Student: The target is succinate dehydrogenase from a Paracoccaceae bacterium.

Target sequence: MRVWPLLTVALVVGCAPAQEAMDDVARAQAKGVVTPIVERNFPGTNATVVSDCVIDNASAGEILSIAQASVTGVDERTLKTVSDIIQRPDTINCVFRQGVFLFPEASNNG

Starting binder: SNDEDDKILKILRKERKALIKAMRPLEKELKALEAAGEGDSAAGEAVFEALSELFLQYPHVSLQIVEVKKIKKARNN

Computed backbone of the complex, before any changes:
Amino acid sequence: MRVWPLLTVALVVGCAPAQEAMDDVARAQAKGVVTPIVERNFPGTNATVVSDCVIDNASAGEILSIAQASVTGVDERTLKTVSDIIQRPDTINCVFRQGVFLFPEASNNG
Amino acid sequence: SNDEDDKILKILRKERKALIKAMRPLEKELKALEAAGEGDSAAGEAVFEALSELFLQYPHVSLQIVEVKKIKKARNN
């Protein structure tokens, strides 16, 4: 009779669905914080384009920091974090190269 | 004074309107170049660089408007 090898590998994958749900919540909260900031910075534009690009180009740590402001309130650190992300070339590329128009076409002749 | 604040606001709003006026045709041009497969051409990169510079100026003008409005409101309280 052979000694049966213990095939039980401790799989630490049970947190993946919960982690994905928490990431989605953090992104939604962060977007709720970013959107009013973007609307103030880019009035008269399609602010959703900028907000989406900020979220898509933020690090995980930046997302969590911004999302925390939904509870603690927006402060100068939050504004600097959002501004830093907006200034990234990848964010600006997202706004102008892969999104919809930032400036809706006006119907006025002008 | 309120007159000075109003003059400053008028200048800043004119600057923001000028930024929009400059950016709209560049955004249209970049989209057209990308549709033609020329987004990464020298022309496409030049348009993108011009757009990027104007895009980064836009919030500075907008926040200056907010700041002057805040000063004016504080002065009138």
């Amino acid at each position: 009779m052979r000694v049966w090898p213990l095939l039980t590998v401790a799989l630490v994958v049970g947190c993946a669905p919960a982690q994905e749900a928490m990431d989605d919540v953090a992104r939604a909260q962060a977007k709720g914080v970013v959107t009013p900031i973007v609307e103030r910075n880019f009035p008269g534009t399609n602010a959703t384009v900028v907000s989406d690009c900020v979220i898509d180009n933020a690090s995980a740590g930046e997302i969590l920091s911004i999302a925390q402001a939904s509870v603690t309130g927006v402060d100068e650190r939050t504004l600097k974090t959002v501004s830093d992300i907006i200034q990234r070339p990848d964010t600006i590329n997202c706004v102008f190269r892969q999104g919809v128009f930032l400036f809706p076409e006006a119907s006025n002749n002008g | 004074s309120n007159d000075e604040d109003d003059k400053i606001l008028k200048i800043l709003r004119k600057e923001r309107k000028a930024l929009i006026k400059a950016m709209r045709p560049l955004e249209k041009e970049l989209k057209a170049l990308e549709a033609a497969g020329e987004g990464d051409s020298a022309a496409g990169e030049a348009v993108f660089e011009a757009l990027s510079e104007l895009f980064l100026q836009y919030p500075h003008v907008s926040l200056q408007i907010v700041e002057v409005k805040k000063i004016k409101k504080a002065r009138n309280n």

Tutor: All structures and binding outcomes here come from computational prediction, not laboratory measurement.

Student: Is it correct that the E27L, S52Q variant outperforms the starting binder, our baseline?

Tutor: No, it is predicted to underperform badly, with no reliable bound structure. In the baseline, Glu27 on the binder's first helix hydrogen-bonds to the backbone of target Leu102 and Phe103, which leucine's side chain cannot do. Ser52 on the second helix touches target Ile92, where glutamine might crowd. Either mutation could be responsible.

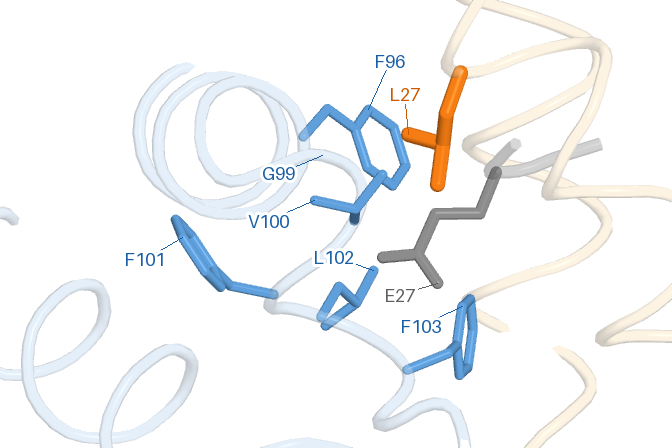
E27L near target Phe96, Leu102 and Phe103, with the old side chain gray, the new one orange and target residues blue. Throughout, dashed lines are the polar contacts of just the one model drawn; the text goes by what most predictions agree on, which may be fewer bonds.

Student: Should I expect better or worse binding from E27D, L30G, L51M and L56M?

Tutor: Much worse, and the model cannot place the binder confidently. Aspartate may be too short for Glu27's hydrogen bonds, while glycine removes Leu30's packing against target Phe96 and Arg97 and tends to loosen helices. The methionines replace leucines touching target Phe96, Gln87 and Ile92. These effects cannot be separated.

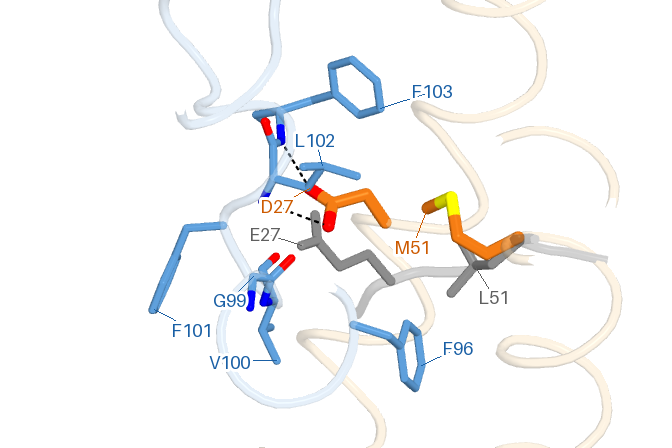
E27D and L51M near target Phe96, Phe101 and Leu102.

Student: Is E34D with F48M predicted to be an improvement?

Tutor: Yes, and it becomes the baseline. Binder Asp34 keeps the salt bridge to target Arg97. Binder Met48 retains phenylalanine's contacts with target Ile92 and Asn93, but trades Arg97 for Phe96. A flexible hydrophobic chain may fit well there, though neither mutation is tested alone.

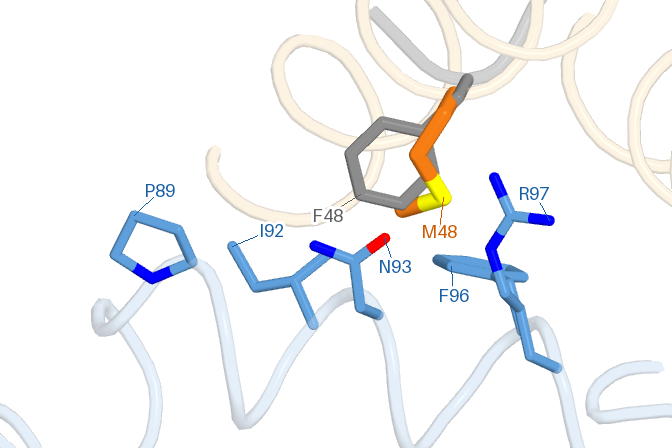
F48M near target Ile92, Asn93, Phe96 and Arg97.

Student: Do R13N and K28Y weaken binding?

Tutor: No, predicted binding is essentially unchanged, so the baseline stays. Binder position 13 has no lasting target contact either way. Tyr28 rests on target Phe101 as lysine does, and adds a hydrogen bond to target Glu105 without evident benefit.

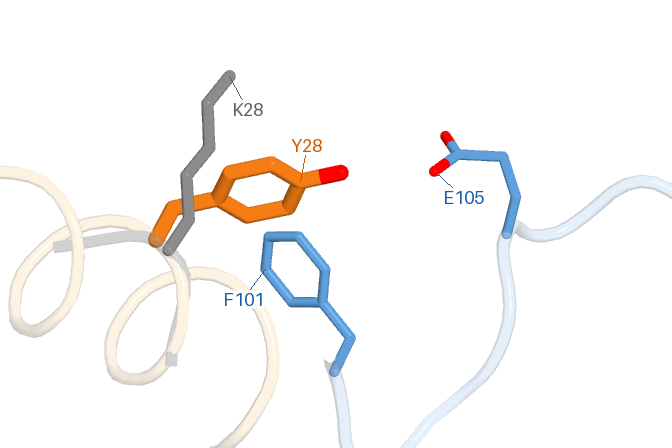
K28Y near target Phe101 and Glu105.

Student: Would G44S, F55D, L63S and K70Y together outperform the baseline?

Tutor: No, they are predicted to do far worse, with no dependable binding arrangement. Binder Phe55 sits among hydrophobic target residues, including Phe42, Ile92, Phe96 and Leu102, so burying a charge there is the likeliest problem. Binder Leu63's contacts with target Arg40 and Asn41 could also matter; Gly44 only grazes the target, and Lys70 has no steady contact.

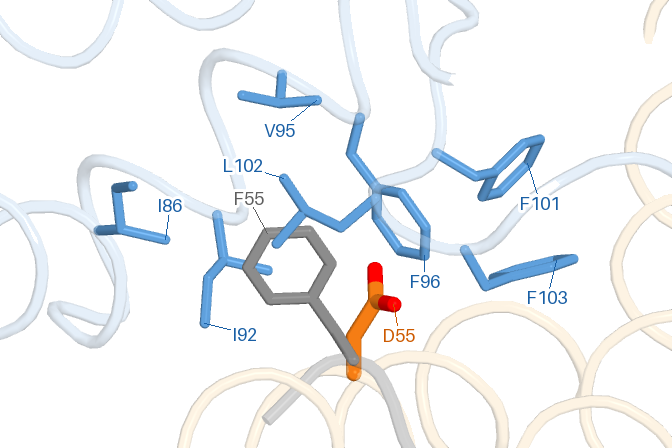
F55D near target Ile86, Ile92, Phe96 and Leu102.

Student: Suppose I'm considering ordering R13N with Y58F. Better or worse?

Tutor: Worse; predicted binding drops. Binder Asn13 makes no steady contact. Phe58 keeps tyrosine's packing on target Phe42 and Phe103, but loses Thr45 and, lacking a hydroxyl, the hydrogen bond to Pro43's backbone. Binder Phe55 also loses target Val50. The cause is uncertain from this pair alone.

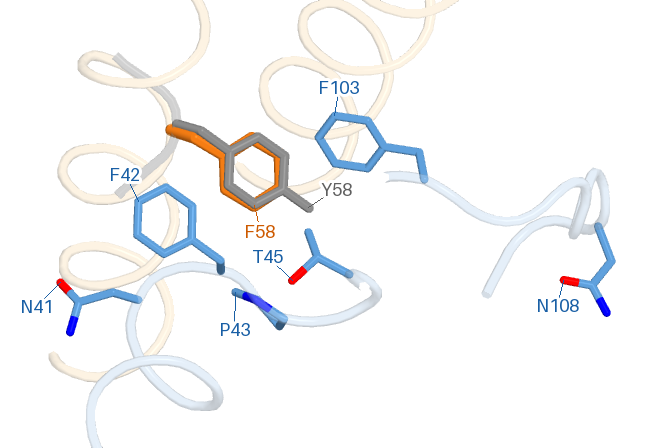
Y58F near target Phe42, Pro43, Thr45 and Phe103.

Student: Do K17R, K28R, D40E and P59R improve on the baseline?

Tutor: Yes, the prediction improves, and all four are carried forward. Binder Arg59 keeps proline's contacts with target Asn41 and Phe42 and adds hydrogen bonds to Asn41 and Ser83. Binder Arg28 stays on target Phe101, while Arg17 and Glu40 have no steady contacts. Position 59 changes the interface most visibly, but the gain belongs to the set.

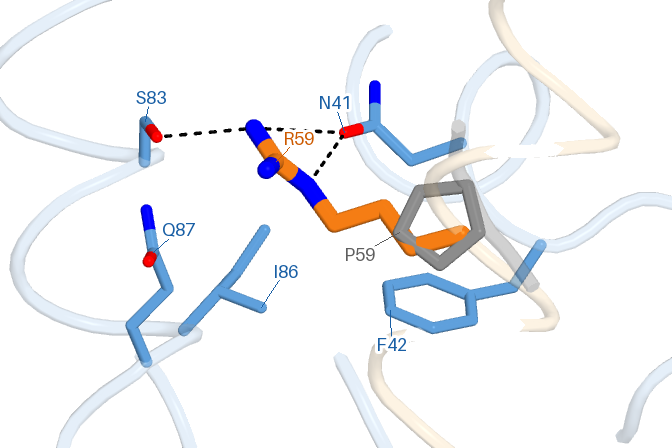
P59R near target Asn41, Phe42 and Ser83.

Student: Does R13K with Y58F make a weaker binder?

Tutor: No, it is predicted to be about level. Binder Lys13 stays clear of the target. Phe58 again lacks the hydrogen bond to target Pro43, but now keeps Thr45 along with Phe42 and Phe103. The hydroxyl therefore seems dispensable in this setting, where the ring's packing survives.

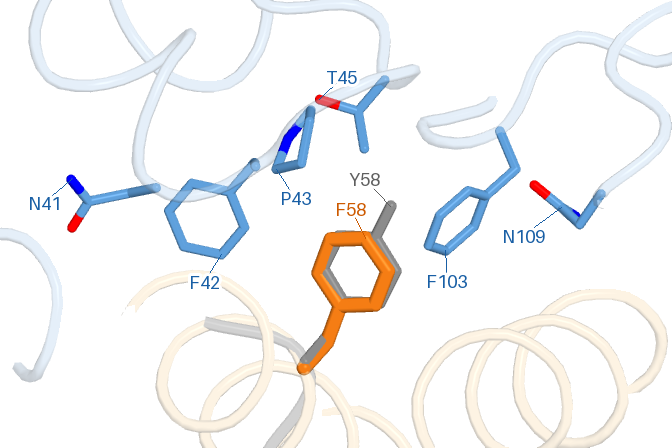
Y58F near target Phe42, Pro43, Thr45 and Phe103.

Student: Is it correct that E27Q with Y58E beats the baseline?

Tutor: No, it underperforms in the prediction. Binder Gln27 preserves the hydrogen bond to target Leu102's backbone. Glu58 retains only target Phe103, losing Phe42, Thr45 and the bond to Pro43. Replacing a ring with a charge beside aromatic residues is the more plausible cause.

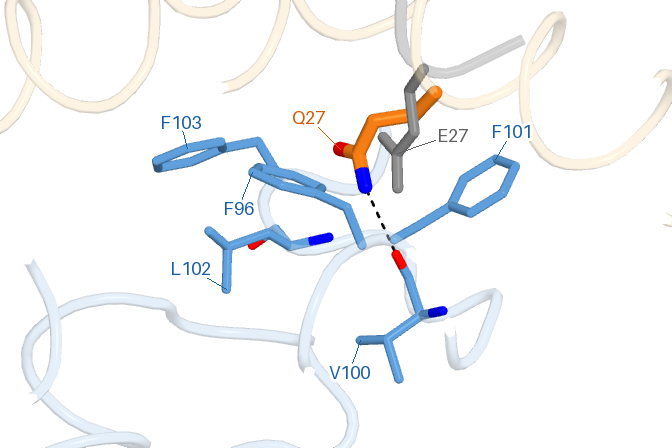
E27Q near target Phe96, Phe101 and Leu102.

Student: Is binding better or worse with R59Q and L63T?

Tutor: Neither; the prediction is about the same. Binder Gln59 gives up arginine's hydrogen bonds to target Asn41 and Ser83, but bonds to Ile86's backbone and still touches Phe42. Binder Thr63 loses leucine's contact with target Asn41. Both positions appear to have some latitude.

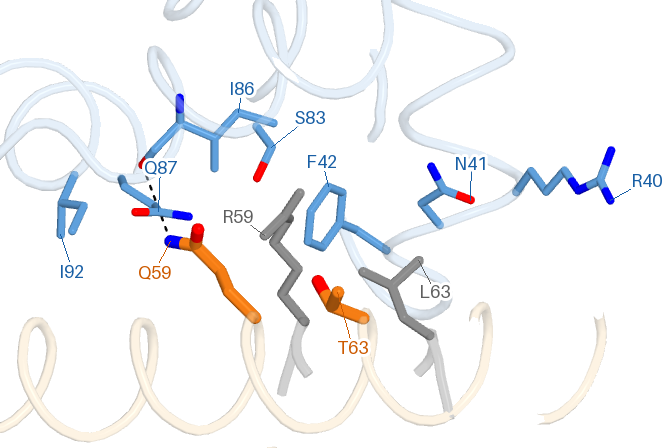
R59Q and L63T near target Asn41, Phe42, Ser83 and Ile86.

Student: Is E27Q with R59P predicted to be a step forward?

Tutor: No, roughly equal. Binder Gln27 hydrogen-bonds to the backbone of target Phe96, Val100 and Leu102, so a neutral amide seems able to replace the acid. Binder Pro59 touches target Asn41 and Phe42 without arginine's hydrogen bonds. Unless the mutations offset each other, those bonds contribute little.

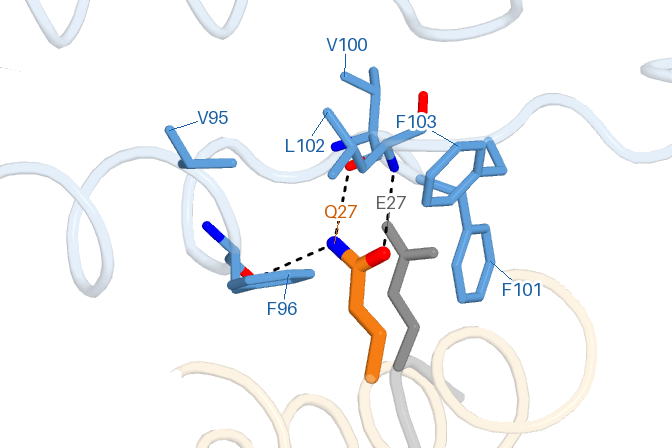
E27Q near target Phe96, Val100 and Leu102.

Student: Do R16Y and L63I weaken the binder?

Tutor: Yes, predicted binding is much weaker. Binder Arg16 only brushes target Pro43, whereas tyrosine bonds to its backbone and touches Asn109. Ile63 loses target Asn41, and binder Phe55 loses target Val50 and Val95. The ring might disturb the binder's seating, but the contacts don't clearly explain so large a drop.

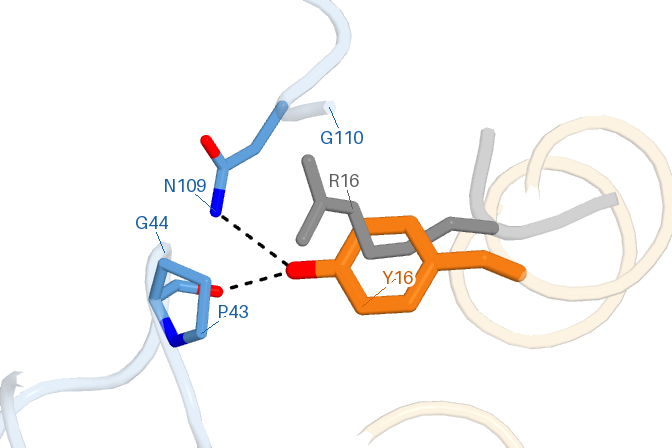
R16Y near target Pro43 and Asn109.

Student: Would I be correct that A22T with M48F outperforms the baseline?

Tutor: No, predicted performance is on par. Binder position 22 makes no steady contact either way. Phe48 keeps target Ile92 and Asn93 while losing Phe96. Either hydrophobic residue seems acceptable, which cautions against crediting methionine alone for the earlier gain.

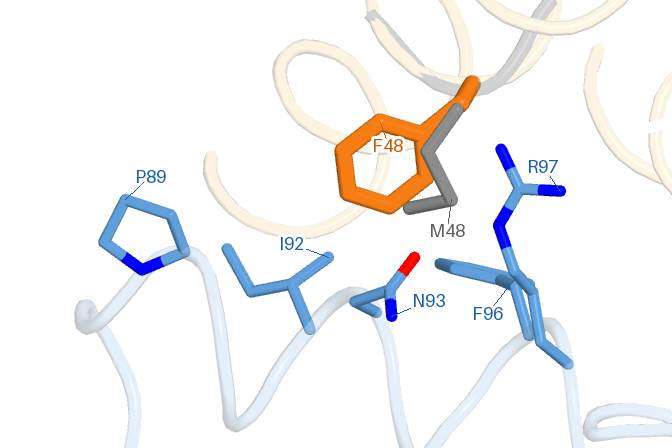
M48F near target Ile92, Asn93 and Phe96.

Student: If I ordered F55Y with Y58I, should I expect better or worse binding?

Tutor: Far worse, by the prediction. Binder Tyr55 keeps target Ile92 and Leu102 and gains Phe103, but loses Phe42, Val50, Val95 and Phe96. Binder Ile58 holds only target Phe103. A hydroxyl probably suits the hydrophobic pocket poorly, and isoleucine lacks the ring's reach, though their shares are unknown.

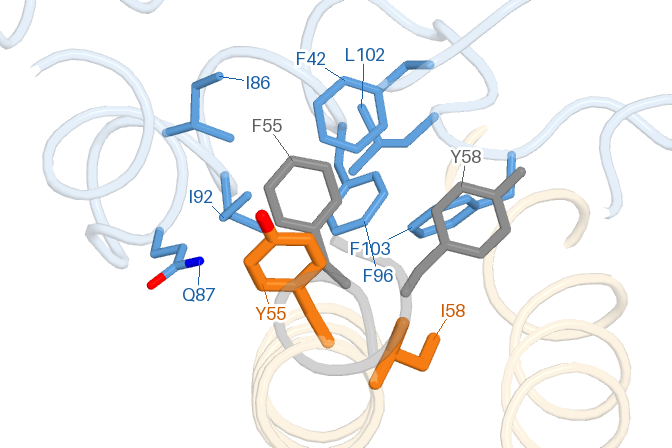
F55Y and Y58I near target Phe42, Ile92, Phe96 and Phe103.

Student: Are R16T, G39D, M48N and L51W together an improvement?

Tutor: No, a large predicted step backward, and the binder shifts position. Binder Asn48 leaves target Ile92, Asn93 and Phe96, while Trp51 moves from Phe96 to Ile92 and Leu102. Binder Asp39, in the loop, loses glycine's backbone hydrogen bond to target Arg97, and Thr16 has no steady contact. Disrupted packing around Phe96 is a plausible explanation.

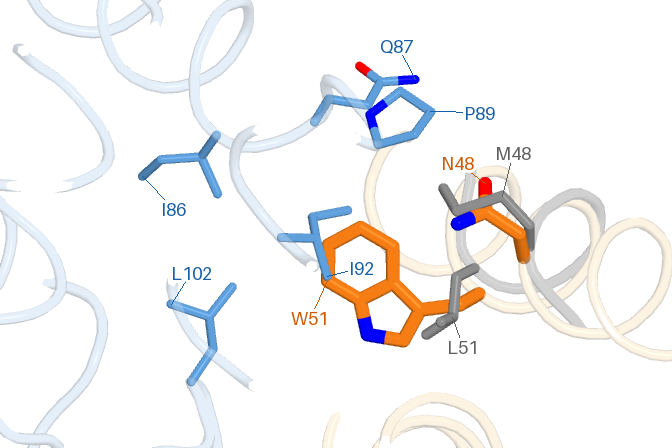
M48N and L51W near target Pro89, Ile92 and Leu102, with the old binder overlaid on the new pose.

Student: Does R28E with D34E make binding weaker?

Tutor: No, the prediction hardly changes. Binder Glu28 still lies against target Phe101, suggesting that charge matters little there. Binder Glu34 forms the same salt bridge to target Arg97 as aspartate.

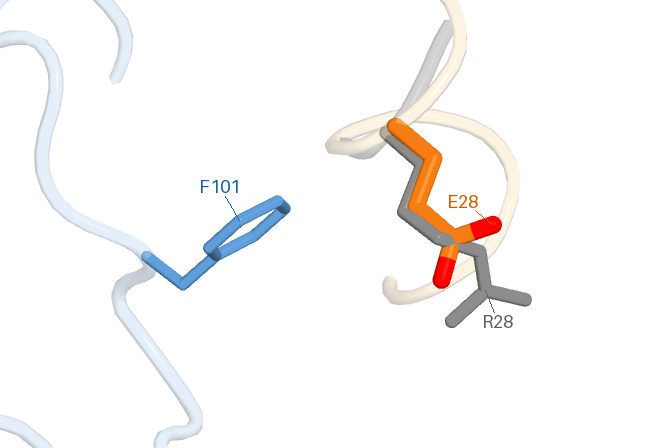
R28E near target Phe101.

Student: Is it correct that D34T with R59V outperforms the baseline?

Tutor: Correct, it is predicted to bind better and becomes the baseline. Binder Thr34 gives up the salt bridge to target Arg97. Val59 sheds arginine's hydrogen bonds and sits against target Phe42 and Gln87, while binder Glu27 regains its bond to target Phe103's backbone. Compact packing may help, though neither mutation is isolated; the lost polar contacts appear dispensable.

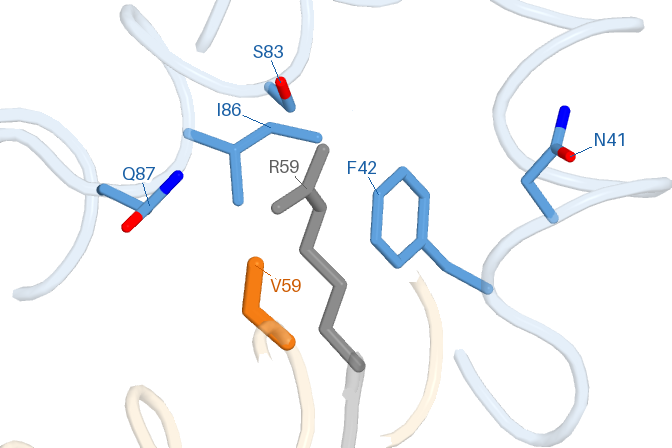
R59V near target Phe42, Ser83 and Gln87.

Student: Better or worse with M48R and Y58W?

Tutor: Worse; modelled binding falls. Binder Arg48 loses target Ile92 and Asn93 and brings positive charge close to target Arg97. Binder Trp58 keeps tyrosine's packing but not its hydrogen bonds to the backbone of target Phe42 and Pro43. Charge repulsion and lost packing are plausible causes, and tryptophan may contribute.

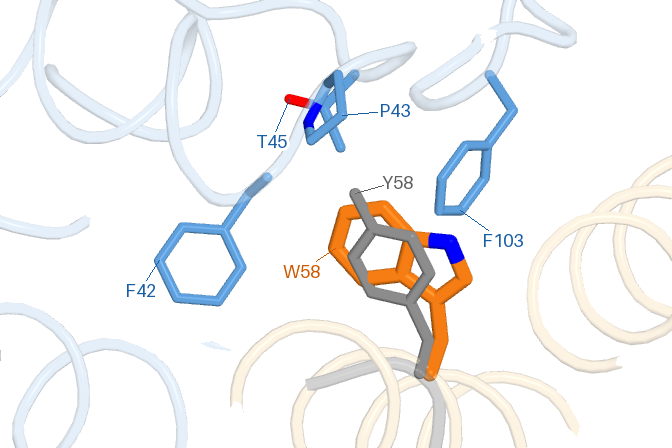
Y58W near target Phe42, Pro43, Thr45 and Phe103.

Student: Is the R16Y, E27F, F55M, V66S variant predicted to be an improvement?

Tutor: No, it is far worse, and no trustworthy complex emerges. Binder Phe27 cannot make glutamate's hydrogen bonds, and Met55 removes the ring from the hydrophobic pocket. Binder Arg16 and Val66, which touch target Pro43 and Asn41, also change, so no single cause is established.

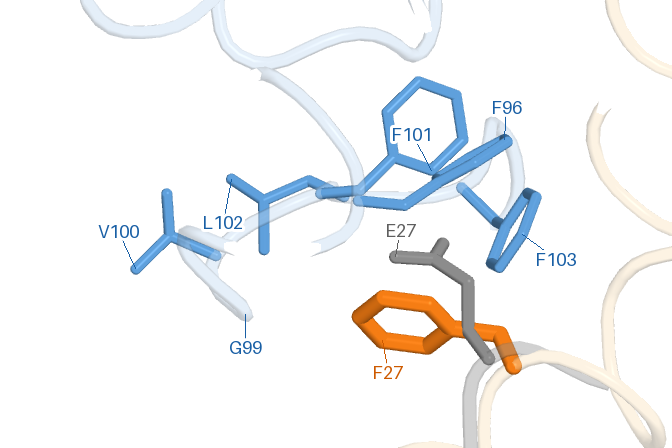
E27F near target Phe96, Phe101, Leu102 and Phe103.

Student: Which design comes out best overall?

Tutor: The one carrying K17R, K28R, D34T, D40E, F48M and P59V. It is predicted to bind far better than the start, with a confidently modelled interface.

Final sequence: SNDEDDKILKILRKERRALIKAMRPLERELKALTAAGEGESAAGEAVMEALSELFLQYVHVSLQIVEVKKIKKARNN

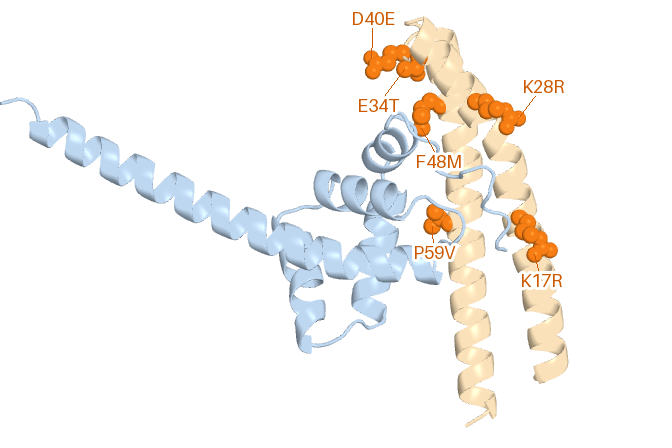
The final complex, with the target pale blue, the binder pale orange and side chains differing from the start as orange spheres.

Student: What does this target want from a binder?

Tutor: The predictions favor hydrophobic packing around target Ile92, Phe96, Leu102 and Phe103. On the binder, that means phenylalanine at 55, methionine or phenylalanine at 48, and keeping the leucines at 30, 51 and 56. Position 58 suits an aromatic ring against target Phe42 and Thr45, most dependably tyrosine. Position 27 suits glutamate or glutamine, able to hydrogen-bond to the target backbone around Leu102.

Binder positions 28, 34 and 59 are more permissive, with Thr34 and Val59 the favored pairing. Target Arg97 keeps a salt bridge with binder Glu45 and a hydrogen bond from Gly39's backbone.

The predictions argue against polar or charged replacements at binder positions 48 and 55, losing the ring at 58, short or hydrophobic residues at 27, and tyrosine at 16. These warnings all come from combined mutations, so each is an inference.